Designing a minibinder against a Rhodopseudomonas DUF2249 protein

The binder covers a mostly helical surface on the target, a DUF2249 domain-containing protein from Rhodopseudomonas. Here arginines and histidines surround exposed proline, tyrosine, leucine and valine side chains.

Target sequence: MLLGMKQQQLVPSIDVRTLPRSSRHPTVFSLFDQLAPGHSLELLSDHDPRPLRYLFDVRRTASFHWDYLQAGSTVWRVRIRKLAGASDSAAAAG

Starting binder, 66 residues: QEISISDLDGIEFEFSDGDYYYILVSTKDNSMLIFFYKEEDEVEYYEITAEEFIKLAELFLEKARQ

In silico complex, binder last:
């Protein structure tokens, strides 16, 4: 949905399997940085995106929420939501 | 950015979690890298800041104690 359907927020979805390996993490961070507070992106992978989660932990500390929507087998789906206001708490390290 | 193993400066921290292996290293030019890979897959790596290096090392040590 476009802007008029708030409950149908456009949630960018990215299938990292379609990206070169060197572009996977930078692309997800770029999409995350474009999110408005409270909005989310979803990623799809054929492996646990745990390496990306650790980078989020240190690069966007206290600024995101990570939900495994589907974990295991052949498909891994994660929703990453940008938190409102969390970056105002002296996270000026970045 | 292409880094060969011969460019590494010898600070190295290894961690494994699930199917992944992680290596934090420094280079001769004081760049910090994180390598991660899964068995049989190509190695991926990204440059990180020194602050991120320390935070990742602390995170990995905490996870290893669990």
């Amino acid at each position: 949905m476009l802007l008029g359907m708030k409950q149908q927020q456009l949630v960018p979805s990215i299938d990292v399997r379609t990206l070169p390996r060197s572009s996977r993490h930078p692309t997800v961070f770029s999409l995350f940085d474009q999110l408005a507070p409270g909005h989310s992106l979803e990623l799809l992978s054929d492996h646990d995106p745990r390496p990306l989660r650790y980078l989020f932990d240190v690069r966007r500390t206290a600024s995101f929420h990570w939900d495994y929507l589907q974990a295991g087998s052949t498909v891994w789906r994660v929703r990453i939501r940008k938190l409102a206001g969390a970056s105002d708490s002296a996270a000026a390290a970045g | 950015q292409e880094i060969s193993i011969s460019d590494l400066d010898g600070i190295e921290f290894e961690f494994s979690d699930g199917d992944y292996y992680y290596i934090l290293v420094s280079t001769k030019d004081n760049s910090m890298l994180i390598f991660f890979y899964k068995e049989e897959d190509e190695v991926e790596y990204y440059e990180i800041t020194a602050e991120e290096f320390i935070k990742l090392a602390e995170l990995f040590l905490e996870k290893a104690r669990q």

The binder lays its strands and loops near target Arg21, His25 and Pro51, and its helix along target Tyr54, Val58 and Arg59. All structures and binding changes here are computed, with none measured. Each variant is made from, and compared with, the best design so far, called the baseline.

Tyr22Met changes a residue on the binder's second strand that rests against target Pro51 and Tyr54. The model suggests it may leave the binder about as potent as the baseline. Methionine keeps the Tyr54 contact and loses Pro51, so a flexible nonpolar chain seems an adequate substitute. The baseline is unchanged.

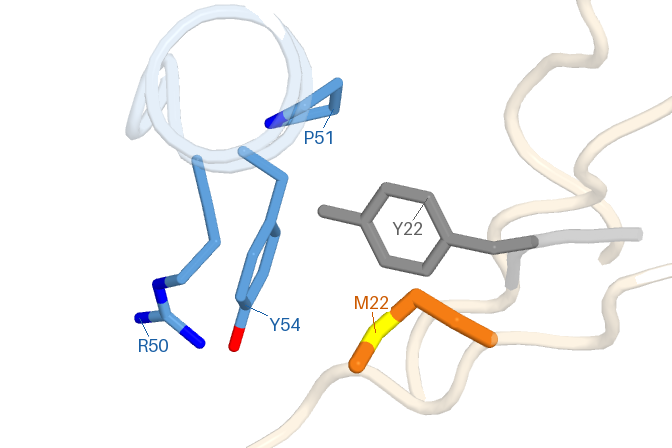
Tyr22Met beside target Arg50, Pro51 and Tyr54, with the old side chain gray, the new one orange and target residues blue. These views use one predicted model apiece and draw its polar contacts as dashes; some don't hold up in repeat predictions, and the text doesn't count them.

Glu52Phe replaces a binder helix residue that lies against target Val58 and forms a salt bridge with Arg59. For this binder, the mutation is predicted to hinder binding severely. The model finds no reliable placement for the variant, plausibly because phenylalanine cannot pair with the arginine's charge. Glu52 stays.

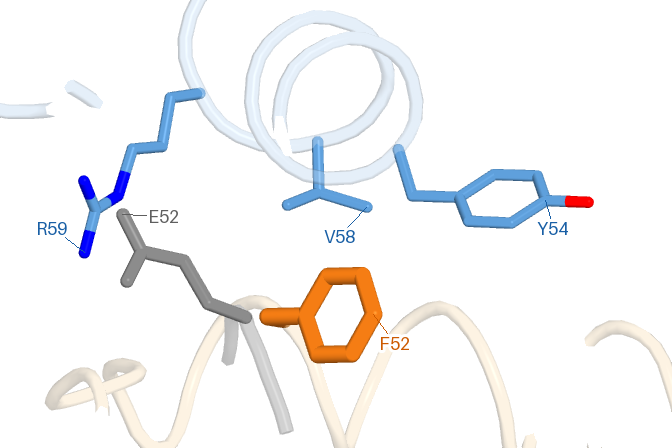
Glu52Phe laid onto the earlier design's pose, near target Tyr54, Val58 and Arg59.

Phe60Met alters another helix residue, one of several that surround target Tyr54. One would expect this variant to bind about as tightly as the baseline. Methionine touches the same tyrosine, suggesting that nonpolar bulk is enough here. The mutation is not kept.

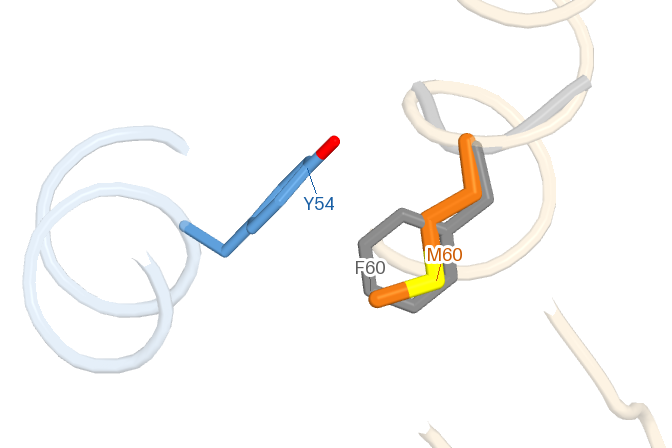
Phe60Met beside target Tyr54.

Glu52Tyr puts a ring with a hydroxyl in place of the glutamate that meets target Val58 and Arg59. If it is introduced, the predicted verdict is a large impairment. The binding arrangement becomes uncertain, and a neutral hydroxyl appears to be a poor substitute for a carboxylate. The baseline stands.

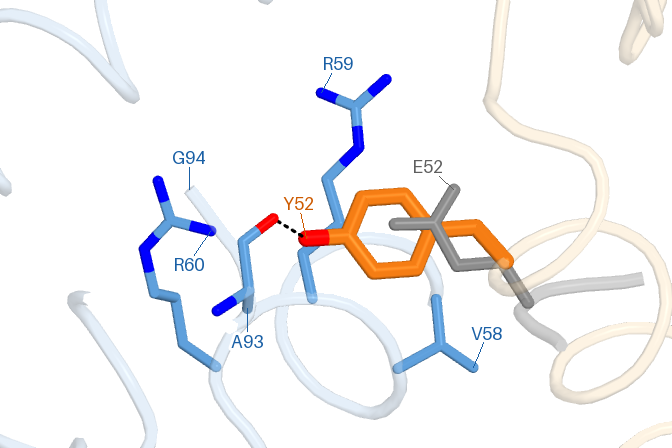
Glu52Tyr near target Val58, Arg59 and Arg60.

Glu44Lys reverses a charge on the binder's fourth strand, where glutamate forms a salt bridge with target Arg21. This may render the binder far less potent, according to the prediction. No trustworthy complex emerges. Lysine probably turns attraction to the arginine into repulsion, and Glu44 is retained.

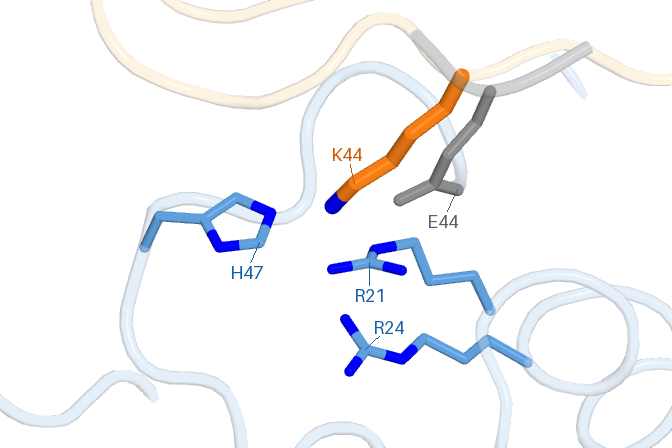
Glu44Lys near target Arg21, Arg24 and His47.

Tyr46Thr+Lys55Gln changes both the fourth strand and the helix. Binder Tyr46 hydrogen-bonds to the backbone of target Arg21 and His25 and leans on His25 and Pro26, while binder Lys55 touches target Val58. The pair is predicted to help binding and becomes the baseline. Thr46 now meets target Leu55, Gln55 still touches Val58, and binder Tyr20 gains contact with target Arg50. The smaller threonine may let the sheet settle better, or glutamine may ease repulsion from this arginine-rich surface; the shares cannot be separated.

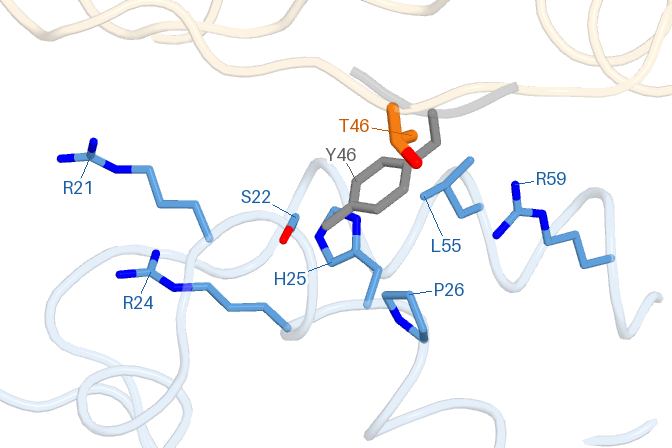
Tyr46Thr, with target Arg21, His25, Pro26 and Leu55 among the residues drawn.

Tyr22Phe removes the hydroxyl from the binder ring that sits on target Pro51 and Tyr54. One would expect the variant to bind more weakly than the baseline. Phenylalanine keeps both contacts and adds Arg50, while binder Phe15 loses Tyr54. Since methionine was tolerated without a hydroxyl, disturbed packing nearby is a likelier explanation than the missing group alone. Tyr22 stays.

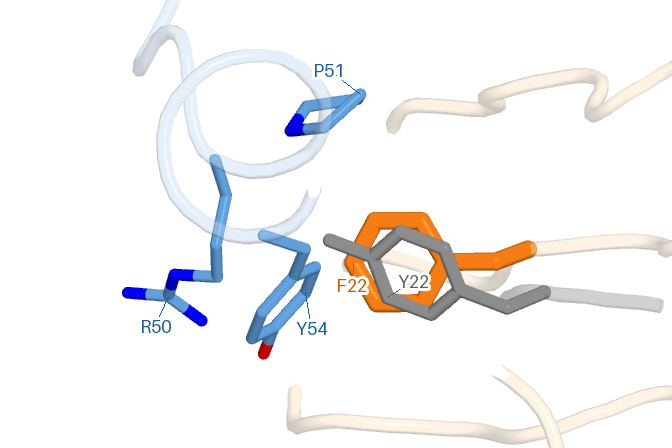
Tyr22Phe beside target Arg50, Pro51 and Tyr54.

Phe36Ser shrinks a third-strand residue that covers target His25 and Pro51. With this mutation, the computed verdict is impairment. Serine reaches Pro51 but not His25, and although binder Thr46 gains a hydrogen bond to His25, this apparently cannot replace the ring's broad cover. The variant is dropped.

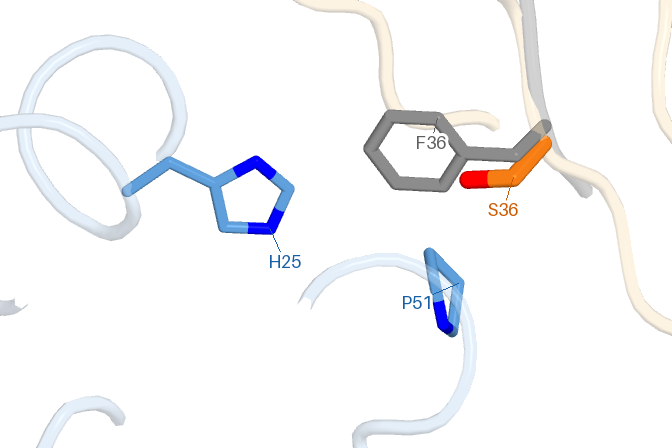
Phe36Ser beside target His25 and Pro51.

Tyr20His changes a second-strand residue that hydrogen-bonds to the backbone of target Asp48 and lies against Asp48, Arg50 and Pro51. The prediction is that it may render the binder less potent. Histidine only grazes Asp48 and Arg50, probably being too short to make tyrosine's bond. Elsewhere, binder Phe15 and Phe36 lose their target contacts as Phe35 and Tyr37 gain some. The baseline holds.

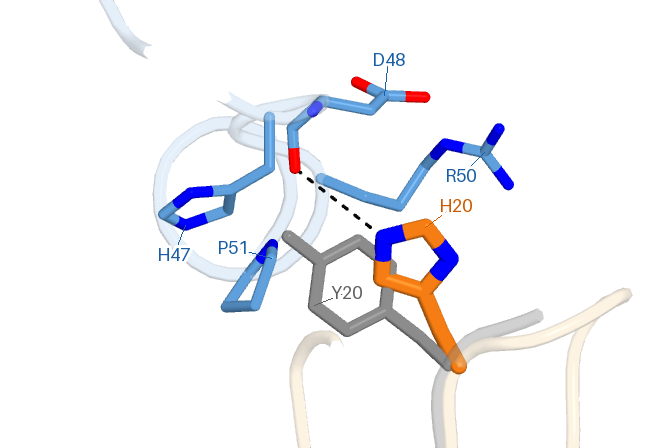
Tyr20His near target His47, Asp48, Arg50 and Pro51.

Glu42Trp+Glu52Ala removes the binder's salt bridges from loop Glu42 to target Arg21 and from helix Glu52 to target Arg59. For this binder, the pair is expected to hinder binding greatly, and it is discarded. The model cannot settle on a bound position. Lost charge pairing is a plausible cause, though neither mutation can be blamed alone.

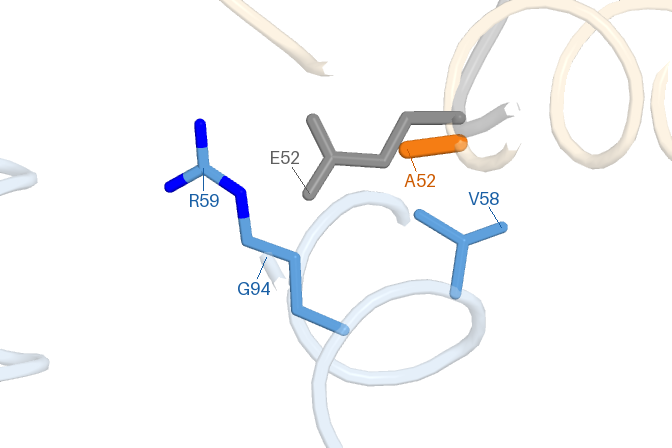
Glu52Ala near target Val58 and Arg59.

Tyr20Trp+Asp41Gln alters the binder tyrosine bonded to the backbone of target Asp48, along with a loop aspartate that only brushes target His47. One would expect weaker binding than the baseline's. Tryptophan keeps the backbone bond and Pro51 and adds His47, but gives up Arg50, while Gln41 just reaches Arg21. Either the ring's different fit or the lost negative charge could be responsible. Neither mutation is kept.

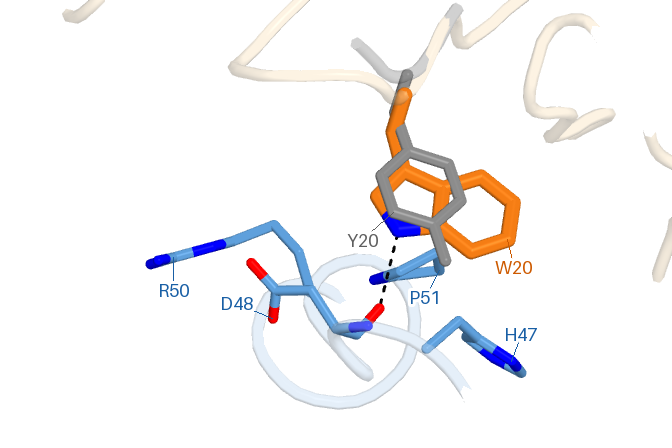
Tyr20Trp beside target His47, Asp48, Arg50 and Pro51.

Ile48Trp enlarges a fourth-strand residue that lightly touches target Leu55 and Arg59. If it is introduced, the predicted verdict is severe impairment. The complex is no longer modelled with confidence, perhaps because tryptophan crowds the interface or the binder's own core. Ile48 stays.

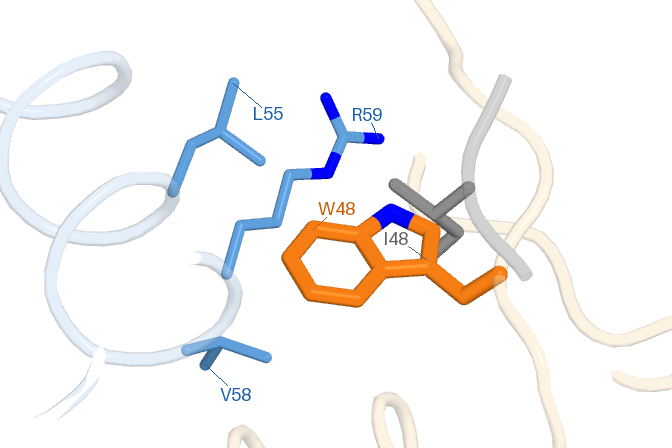
Ile48Trp near target Leu55, Val58 and Arg59.

Leu33Phe+Phe36Lys changes the third strand, where binder Leu33 has no consistent target contact and Phe36 covers target His25 and Pro51. In the model, this may render the binder much less potent. Its placement becomes unreliable. Trading a ring for a positive charge could be costly, but the bulkier Phe33 may also disturb the sheet. The baseline is unchanged.

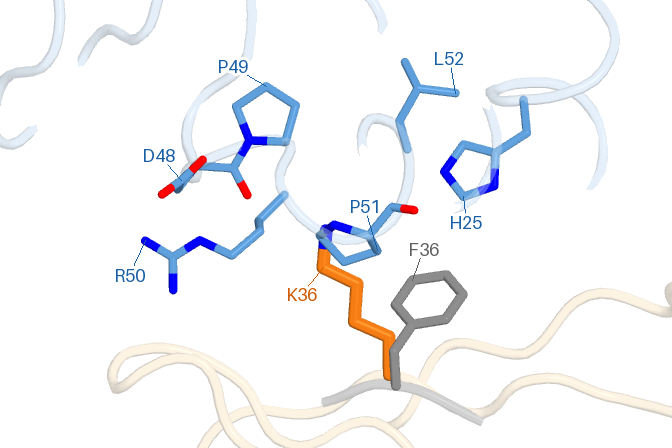
Phe36Lys laid onto the earlier design's pose, with target His25, Asp48, Arg50 and Pro51 among the residues drawn.

Glu52Tyr is now tried on the current baseline, where the glutamate still touches target Val58 and pairs with Arg59. Here too it is predicted to hinder binding severely, with no dependable bound structure. Every replacement tried at this position removes the negative charge, the simplest shared explanation. Glu52 stays.

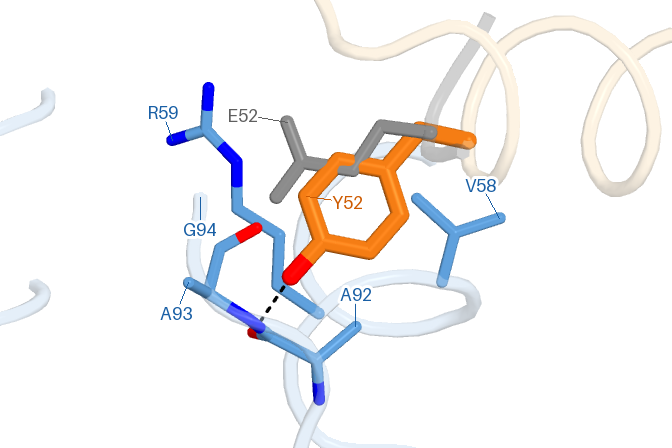
Glu52Tyr near target Val58, Arg59 and Gly94.

Glu44Asp+Gln55Lys shortens the binder acid lying against target Arg21 and restores lysine at the helix position touching Val58. One would expect this variant to bind about as tightly as the baseline, which remains in place. Asp44 forms a salt bridge with Arg21, and Lys55 keeps the Val58 contact. This hints that position 44 needs charge more than length, and that Thr46 mattered more than Gln55 earlier, although the present mutations could offset each other.

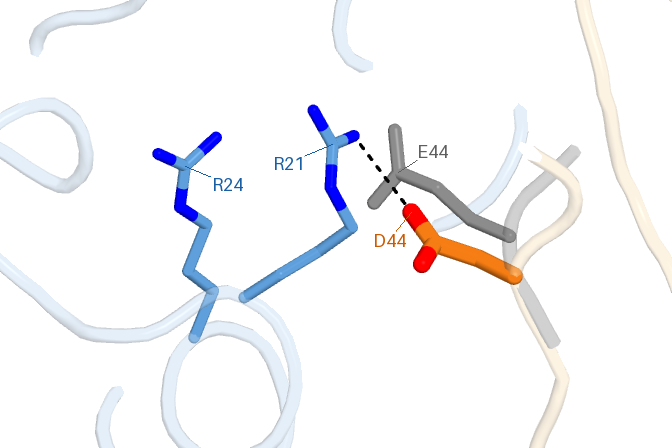
Glu44Asp beside target Arg21 and Arg24.

Asp19Glu+Tyr22Lys changes a binder loop residue with no lasting target contact and the tyrosine over target Pro51 and Tyr54. For this pair, the computed verdict is impairment. Glu19 forms a salt bridge with target Arg50 but approaches the like-charged Asp48. Lys22 makes no stable contact, and binder Phe15 again loses Tyr54. Reduced nonpolar cover and charge repulsion may both contribute, and the variant is set aside.

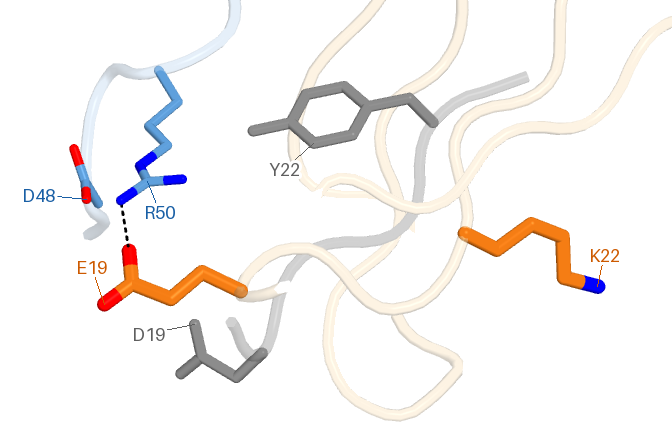
Tyr22Lys and Asp19Glu near target Asp48 and Arg50, with the old binder laid onto the new pose.

Tyr37His replaces a third-strand residue that has no regular contact with the target. The model suggests it may render the binder more potent, and it becomes the baseline. His37 lies against target His47 and hydrogen-bonds to it. Binder Phe35 takes over His25 and Pro51 from Phe36, and binder Leu33 reaches target Leu55. The strand appears to sit differently, so the gain may come from this rearrangement as well as the new bond.

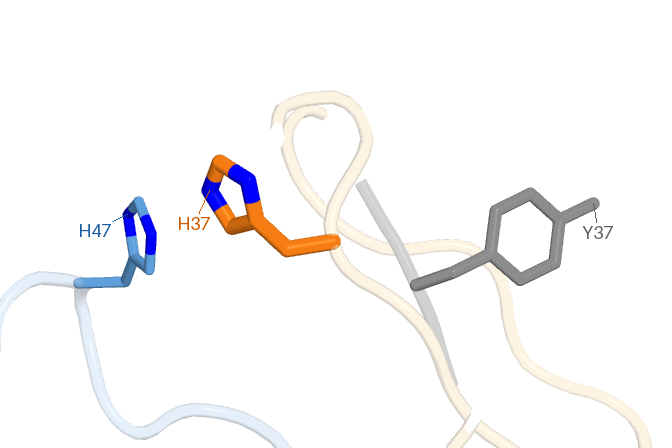
Tyr37His beside target His47.

Glu12Lys reverses a charge on the binder's first strand, at a position without persistent target contact. For this binder, it is predicted to help binding and is carried forward. Lysine makes no lasting contact either, so the contacts do not explain the gain.

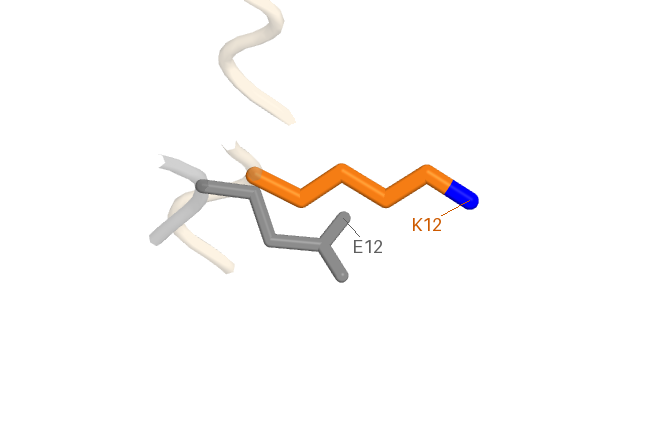
Glu12Lys, with no target residue close enough to be drawn.

The best design overall carries Glu12Lys+Tyr37His+Tyr46Thr+Lys55Gln. It is predicted to bind far better than the starting design, with a confidently modelled interface.

Final binder: QEISISDLDGIKFEFSDGDYYYILVSTKDNSMLIFFHKEEDEVEYTEITAEEFIQLAELFLEKARQ

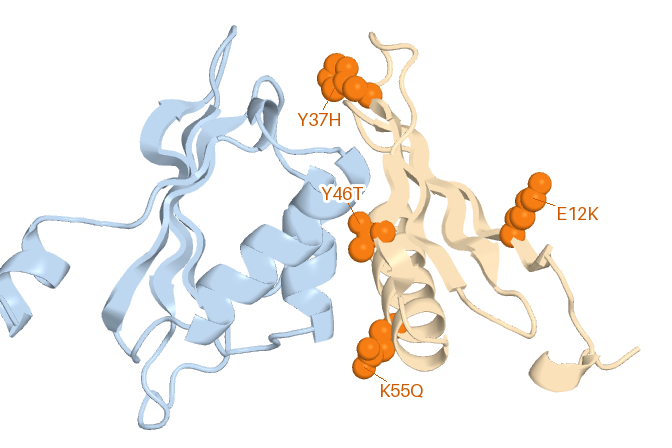
The whole final complex, with the target pale blue, the binder pale orange and side chains that differ from the start as orange spheres.

The predictions favor acidic binder residues facing the target's arginines. Glu52 pairs with Arg59, and position 44, as glutamate or apparently aspartate, pairs with Arg21. In the final model Glu44 also reaches Arg24, Glu42 joins it at Arg21, and Asp17 pairs with Arg50.

Between these charges, the predictions favor nonpolar cover. Binder Phe15, Tyr22, Leu56, Leu59 and Phe60 gather around target Tyr54, with methionine tolerated at 22 or 60 in the starting design. A phenylalanine on the third strand, Phe35 in the final model, covers target His25 and Pro51. Polar contacts complete the fit: tyrosine at 20 for the backbone of target Asp48, histidine at 37 for His47, and probably a small threonine at 46 for His25 and Leu55. Lysine at 12 is favored for reasons that remain unclear.

The predictions argue against losing the acid at 52, placing a positive charge at 44, putting tryptophan at 48, swapping Tyr20 for histidine or Tyr22 for phenylalanine, and stripping the aromatic cover from target His25 and Pro51.